Side-chain replacements in a minibinder against a VapC family toxin

The starting design is a helical minibinder of 67 residues that rests its first and third helices against a bacterial VapC family toxin from a type II toxin-antitoxin system. All structures and binding effects described here are computed, and none is measured in a laboratory.

Target sequence: MEKVIIDTDLYIDWINGGGHEDFLIQRPFLRYMSAVVLMELRAGASRQADRALVQRLYDTFARTGRLLNPSPSVFWEAGRVLLLLQRSFHYELKKRFPIINDVLIALTCREIGATLISRNVKDFKTIQRLVPFRLIAIE

Starting design: DDDIDFEAMVLIFLRAFRIIANNPDLSEEEKLDLLDEIYDEVVDKFPGRGDEILEIYEELKKEIKKR

Co-folded model of the target and the binder:
Amino acid sequence: MEKVIIDTDLYIDWINGGGHEDFLIQRPFLRYMSAVVLMELRAGASRQADRALVQRLYDTFARTGRLLNPSPSVFWEAGRVLLLLQRSFHYELKKRFPIINDVLIALTCREIGATLISRNVKDFKTIQRLVPFRLIAIE
Amino acid sequence: DDDIDFEAMVLIFLRAFRIIANNPDLSEEEKLDLLDEIYDEVVDKFPGRGDEILEIYEELKKEIKKR
């Protein structure tokens, strides 16, 4: 069964409009939840119902043992990838703060052998030029 | 796998809950009635998980009543 991590943007799309059910529900994936994704979902949860929803996502993946923190190795490698993004692709971390989270998510996918599923095609394709990981890009 | 089915069940429940809870045209009573319908559907779809479904249902019901 294929291991996947679902990016924040797909969760938001699905919650708001019901898109991406093929990736989120119907396909027989082994879904891992990134604590970074949950952090982003929680930070954007302005409504009480949204906060309750994010709390239940946390509880569910914690209960099943598929809630992941970035490892120390992932953080260490993220420093190298962020340096190269700045030097080779002219990312300005102050203007592109969310790229830090994207790198942590991608490197977690690489560490556990999971495929990342995301709508952020441009940034993840750029990261992919610096470090290999599997990506399903949704347009 | 039982954990994969549990995760899928939770995602279905949460999508329905968010649509219901954020609908400004529904009264509290109407929201609770719709949540009851979703509860019944989820119990039918996942017959071995009644206790877990009830736990989630009661939690989501409390969230609706806070408003």

Helix 1 supplies most of the interface. Its Leu11, Ile12 and Leu14 cover a hydrophobic patch formed by target Trp14, Ile25, Leu53 and Leu57, while its Glu7 and Arg18 form salt bridges with target Arg66 and Asp50. Helix 3 turns glutamates toward target Arg56 and Arg63. Each design below makes replacements in the working design, meaning the best binder so far, which is initially the starting design.

1. Alanine 8 changes to valine, leucine 14 to phenylalanine, glutamate 63 to tyrosine and lysine 66 to threonine. Ala8 grazes target Ile25, Leu14 lies against target Leu53, Arg56 and Leu57, and the other two meet target Gln48. The design is predicted to bind much more weakly. It has no reliable placement on the target, and no single replacement can be blamed.

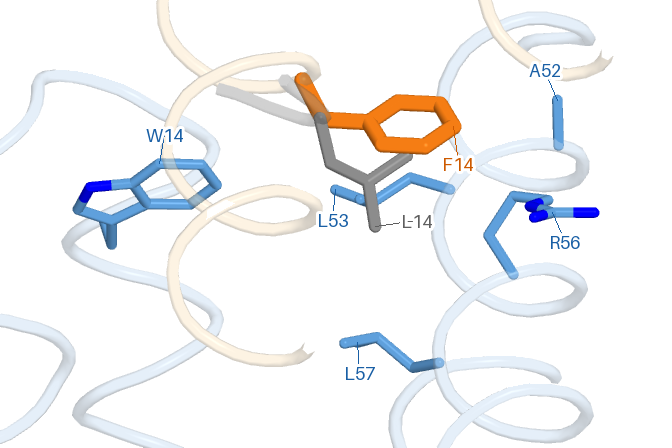
Leucine 14 to phenylalanine, with the old side chain gray, the new one orange and target residues, including Leu53, Arg56 and Leu57, blue. Dashes in these pictures mark polar contacts in a single prediction; the discussion ignores those that don't recur across predictions.

2. The replacements are glutamate 7 to isoleucine and glutamate 52 to tyrosine. Glu7 touches target Phe61 and Thr64 and pairs with target Arg66, while Glu52 pairs with target Arg63. Predicted binding is weaker. The pose is uncertain, so contacts cannot explain the loss or separate the two changes.

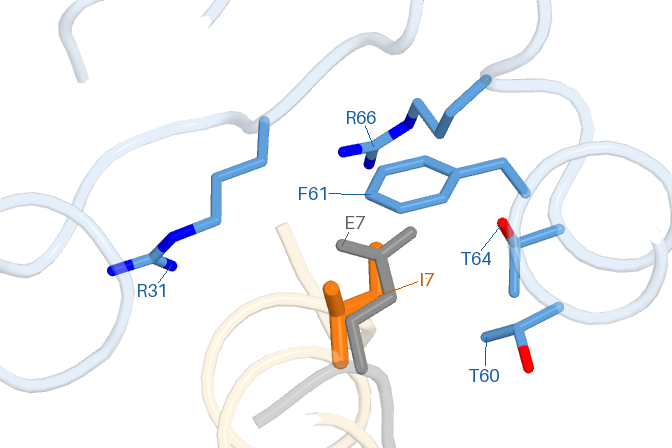
Glutamate 7 to isoleucine, near target Phe61, Thr64 and Arg66.

3. Aspartate 2, which has no steady target contact at the start of helix 1, changes to proline. This design is predicted to bind much more weakly. No dependable pose emerges. Proline may disturb the beginning of the helix, although the contacts offer no evidence.

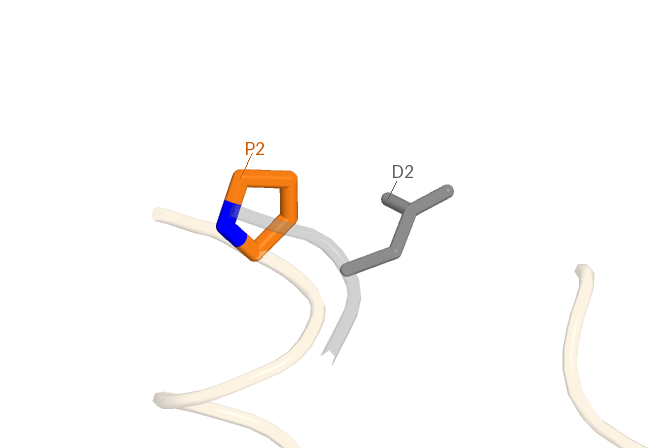
Aspartate 2 to proline, overlaid on the earlier pose, with no target residue near enough to draw.

4. This design changes arginine 15 to tyrosine, phenylalanine 17 to leucine, glutamate 55 to methionine and isoleucine 56 to arginine. Arg15 rests on target Trp14 and Gly18, and Phe17 on target Ala49. Glu55 and Ile56 only brush target Arg63 and Arg56. Much weaker binding is predicted. With the placement unresolved, the cause stays open.

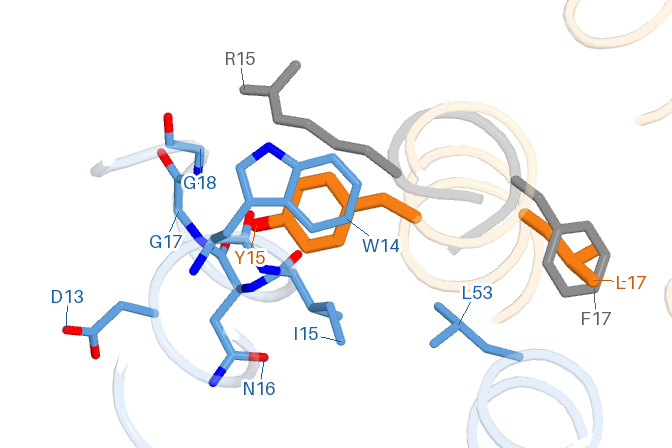
Arginine 15 to tyrosine and phenylalanine 17 to leucine, overlaid on the earlier pose near target Trp14, Gly18 and Leu53.

5. Leucine 14, lying against target Leu53, Arg56 and Leu57, changes to isoleucine. The design is predicted to bind about as tightly, and the working design stays. Ile14 keeps the same partners, while binder Leu11 adds contacts with target Tyr11, Trp14 and Leu24. The patch seems to accept either aliphatic shape.

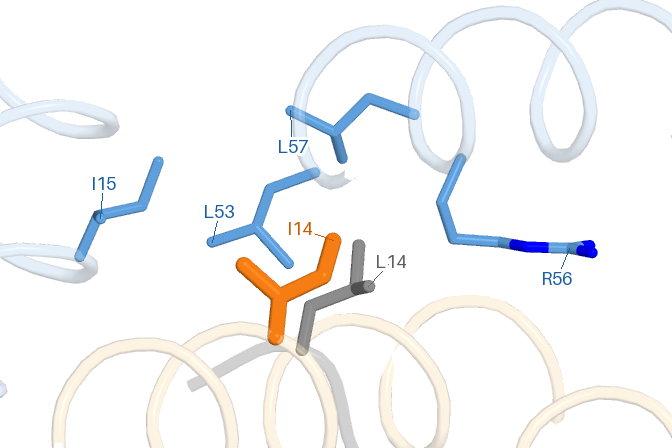
Leucine 14 to isoleucine, beside target Leu53, Arg56 and Leu57.

6. Isoleucine 12 changes to lysine and leucine 14 to glycine. Both old residues cover the hydrophobic patch, Ile12 at target Ile25 and Leu14 around target Leu53 and Leu57. The result is predicted to bind much more weakly and cannot be placed reliably. A charge beside nonpolar surface could contribute, as could glycine's missing side chain and poor helix propensity.

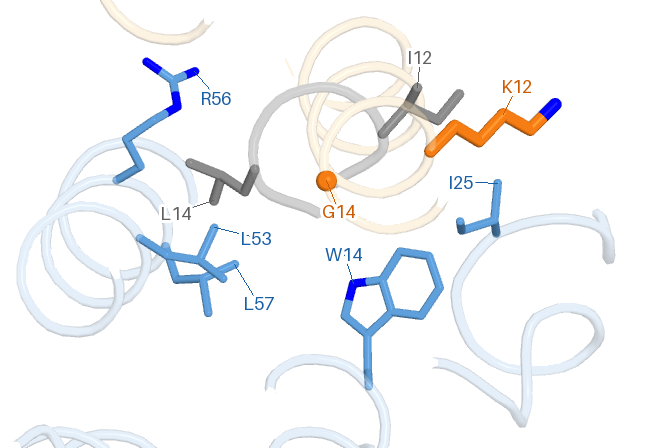
Isoleucine 12 to lysine and leucine 14 to glycine, with target Ile25, Leu53 and Leu57.

7. The replacements are isoleucine 12 to phenylalanine and asparagine 22 to aspartate. Ile12 touches target Ile25, and Asn22, at the end of helix 1, touches target Arg47. Binding is predicted to weaken. Aspartate could in principle pair with the arginine, but the pose is too uncertain to show what either new residue does.

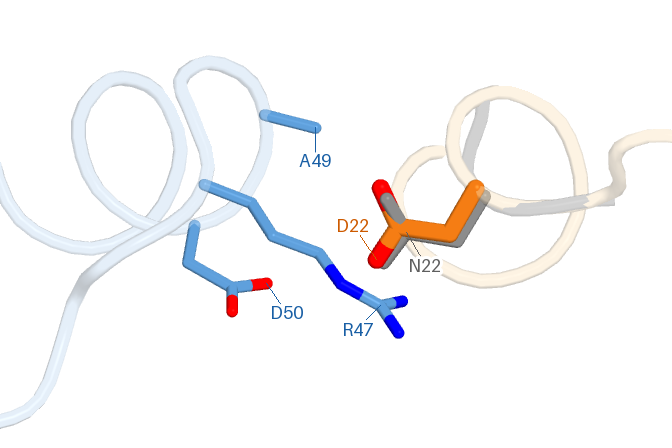
Asparagine 22 to aspartate, overlaid on the earlier pose near target Arg47, Ala49 and Asp50.

8. Isoleucine 4 changes to asparagine, glutamate 52 to tyrosine, glutamate 59 to aspartate and glutamate 63 to valine. Ile4 touches target Met1 and Leu30, and Glu52 pairs with target Arg63. Glu59 pairs with target Arg56 but lies near target Asp59, and Glu63 hydrogen-bonds to target Gln48. The design is predicted to bind much more tightly and becomes the working design. Asn4 hydrogen-bonds to the backbone of target Phe29 and Arg31, while Tyr52 lies against target Thr60 and Arg63 and hydrogen-bonds to the threonine. Binder Asp59 keeps the salt bridge, perhaps with less repulsion because it is shorter, and Val63 rests on target Gln48. The new hydrogen bonds plausibly help, but no replacement is isolated.

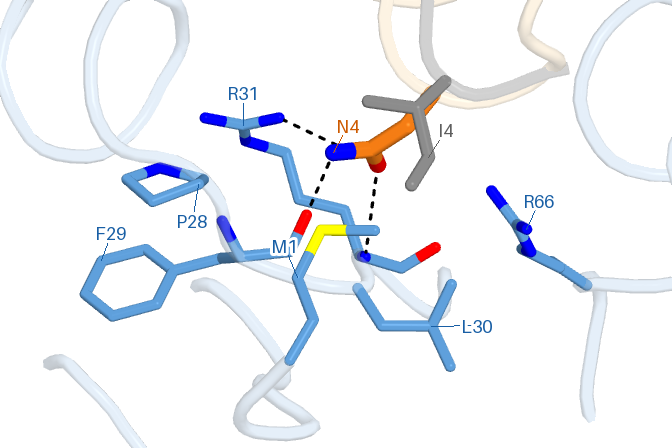
Isoleucine 4 to asparagine, beside target Met1, Phe29, Leu30 and Arg31.

9. Leucine 11 changes to arginine and arginine 18 to methionine. Leu11 sits among target Trp14, Ile25 and Leu57, while Arg18 hydrogen-bonds to target Ile15 and Asn16 and pairs with target Asp50. The prediction is much weaker binding, with no trustworthy pose. Putting a charge in the hydrophobic patch and removing one from a salt bridge could both be costly.

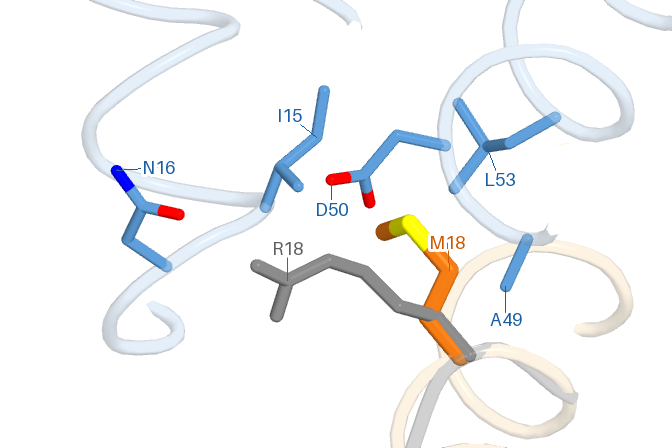
Arginine 18 to methionine, overlaid on the earlier pose near target Ile15, Asn16 and Asp50.

10. Arginine 18, which meets target Ile15, Asn16, Asp50 and Leu53, changes to lysine. This design is predicted to bind more tightly, and the replacement is carried forward. Lys18 keeps the salt bridge to target Asp50 and the hydrogen bond to the backbone of target Ile15. A slimmer positive group may fit better here, though contacts elsewhere are both gained and lost.

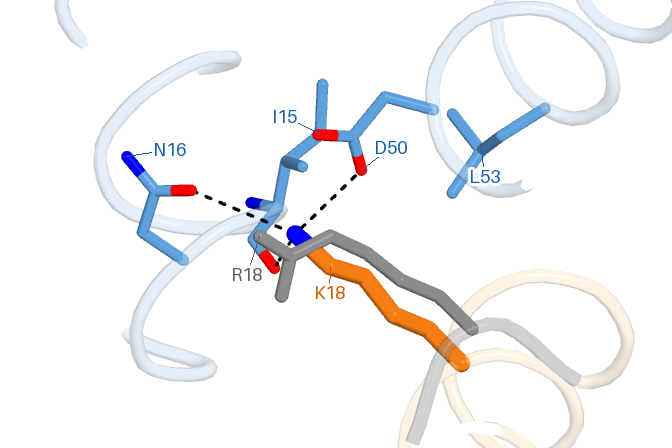
Arginine 18 to lysine, with target Ile15, Asn16, Asp50 and Leu53.

11. Aspartate 3, resting on target Thr64, changes to lysine. Much weaker binding is predicted. Lys3 adds a hydrogen bond to the backbone of that threonine, but binder Asn4 loses hydrogen bonds with target Arg31. A positive charge near target Arg66 may unsettle this end of helix 1.

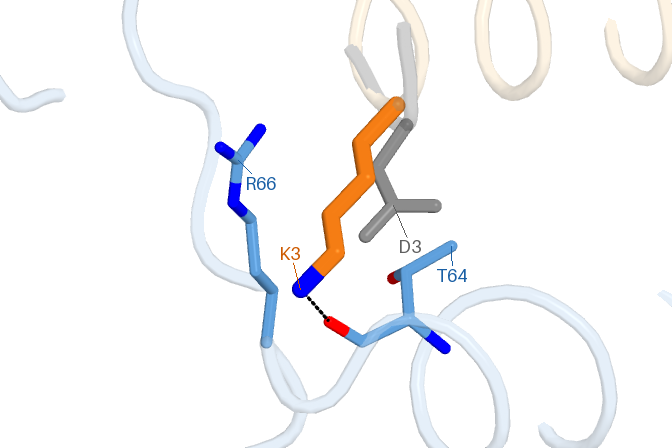
Aspartate 3 to lysine, near target Thr64 and Arg66.

12. The replacements are leucine 11 to glutamine and lysine 18 to phenylalanine. Leu11 touches target Trp14 and Ile25, and Lys18 engages target Ile15 and Asp50. The design is predicted to bind much more weakly, and its placement is unclear. As in design 9, a nonpolar contact turns polar while a salt-bridging charge disappears, and either might be responsible.

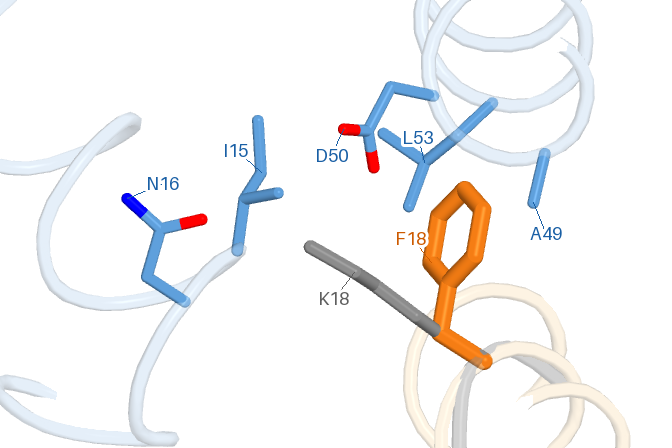
Lysine 18 to phenylalanine, overlaid on the earlier pose near target Ile15, Asp50 and Leu53.

13. Aspartate 1 changes to serine and isoleucine 56 to methionine. Asp1 grazes target Met1, and Ile56 lies against target Arg56. The design is predicted to bind more weakly. Ser1 brushes target Arg66 and Met56 retains the contact with target Arg56, which explains little. Binder Asn4 again loses hydrogen bonds with target Arg31, a possible cause.

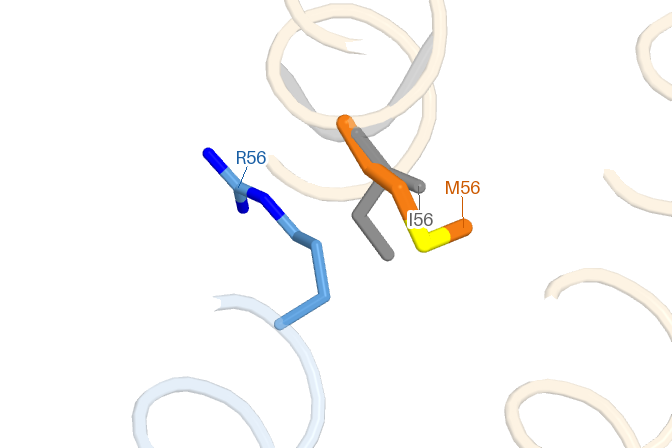
Isoleucine 56 to methionine, beside target Arg56.

14. Glutamate 7, which touches target Phe61, hydrogen-bonds to target Thr64 and pairs with target Arg66, changes to tyrosine. Predicted binding is much weaker. Tyr7 makes only glancing contact with target Arg31, binder Asp3 leaves target Thr64, and binder Asn4 loses bonds to target Arg31. The ring is probably too bulky to let its neighbours stay seated.

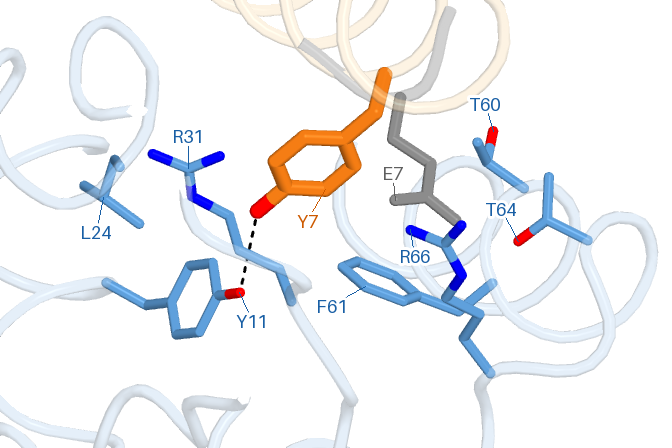
Glutamate 7 to tyrosine, among target Arg31, Phe61, Thr64 and Arg66.

15. Leucine 14 changes to isoleucine and leucine 60 to phenylalanine. Leu14 meets target Leu53, Arg56 and Leu57, whereas Leu60 in helix 3 has no steady target contact. This design is predicted to bind more tightly, and both replacements enter the working design. Ile14 stays on target Leu53 and Leu57, and Phe60 reaches target Ala52, Leu53 and Arg56. Since Ile14 alone makes little difference in design 5, the larger ring probably supplies the gain by covering more surface, although that comparison uses an earlier sequence.

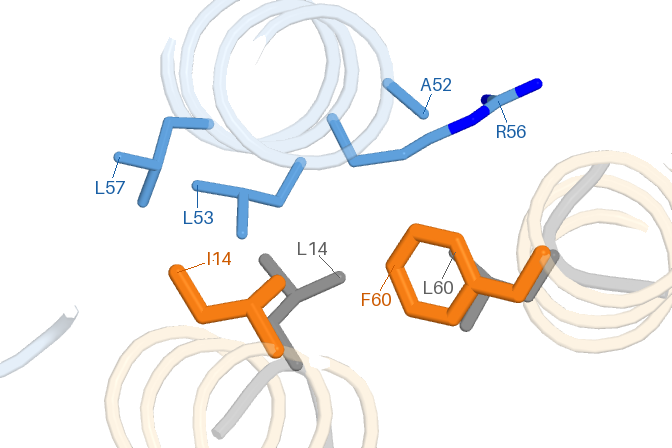
Leucine 14 to isoleucine and leucine 60 to phenylalanine, with target Ala52, Leu53, Arg56 and Leu57.

16. This design changes aspartate 1 to glycine, arginine 15 to glutamine, tyrosine 52 to threonine and aspartate 59 to alanine. Asp1 has no steady partner, and Arg15 meets target Trp14, Ile15, Gly17 and Gly18. Tyr52 lies around target Thr60, and binder Asp59 pairs with target Arg56. Binding is predicted to be much weaker, and no clear pose results. Shortening several interface side chains together probably removes too much contact.

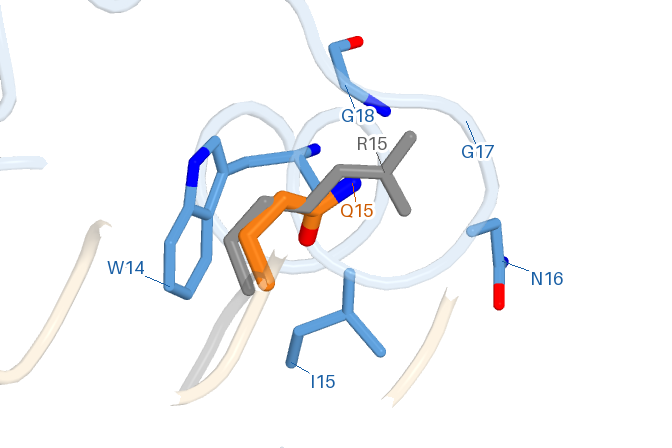
Arginine 15 to glutamine, near target Trp14, Ile15, Gly17 and Gly18.

17. Glutamate 7 changes to isoleucine. In the working design, Glu7 pairs with target Arg31 and Arg66 and touches target Phe61 and Thr64. Predicted binding is essentially unchanged, and glutamate stays. Ile7 lies against the same residues, which suggests that nonpolar contact can compensate for the lost salt bridges.

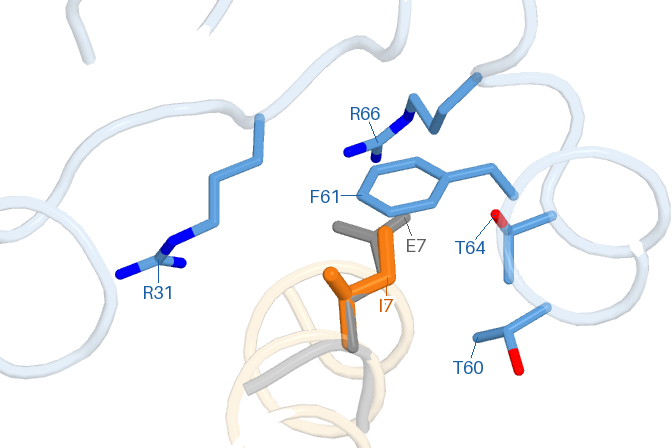
Glutamate 7 to isoleucine, among target Arg31, Phe61, Thr64 and Arg66.

18. Glutamate 7, with the same partners, changes to tryptophan. The design is predicted to bind much more weakly. Trp7 reaches target Tyr11, Arg31, Leu57, Thr60 and Phe61 and hydrogen-bonds to the backbone of target Leu24. However, binder Asp3 leaves target Thr64, and binder Asn4 loses a bond to target Arg31. As with tyrosine, a large ring seems to displace the start of helix 1, outweighing its own contacts.

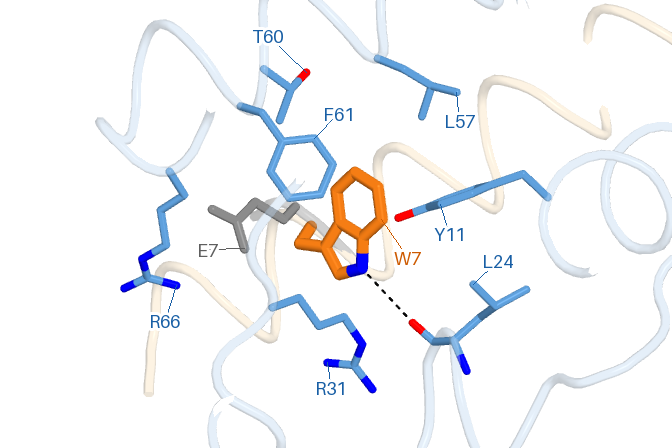
Glutamate 7 to tryptophan, with target Tyr11, Leu24, Arg31 and Phe61.

The best design overall is design 15, which is predicted to bind much more tightly than the start and has a confidently modelled interface. It carries Asn4, Tyr52, Asp59 and Val63 from design 8 and Lys18 from design 10, together with its own Ile14 and Phe60.

Final design: DDDNDFEAMVLIFIRAFKIIANNPDLSEEEKLDLLDEIYDEVVDKFPGRGDYILEIYEDFKKVIKKR

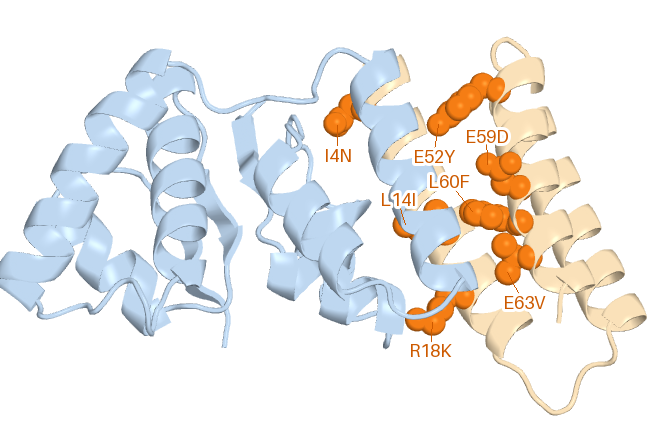
The whole final complex, with the target pale blue, the binder pale orange and side chains that differ from the start as orange spheres.

Against this target, the predictions favor a nonpolar centre on helix 1 with polar anchors at either end. Binder Leu11, Ile12 and either leucine or isoleucine at position 14 cover target Trp14, Ile25, Leu53 and Leu57. At one end, binder Asn4 hydrogen-bonds to the target loop at Phe29 and Arg31, and position 7 takes a medium-sized glutamate or isoleucine. At the other, binder Arg15 lies over target Trp14, and a positive residue at position 18, preferably lysine, pairs with target Asp50.

On helix 3, the predictions favor aromatic side chains at positions 52 and 60, against target Thr60 and Leu53 respectively, with acidic residues at 55 and 59 facing target Arg56 and Arg63. Several of these preferences rest on grouped replacements and remain tentative. The clearest things to avoid in the binder are large rings at position 7, proline at 2 and lysine at 3. Grouped replacements also argue against polar residues in the nonpolar centre, glycine at 14 and loss of the positive charge at 18.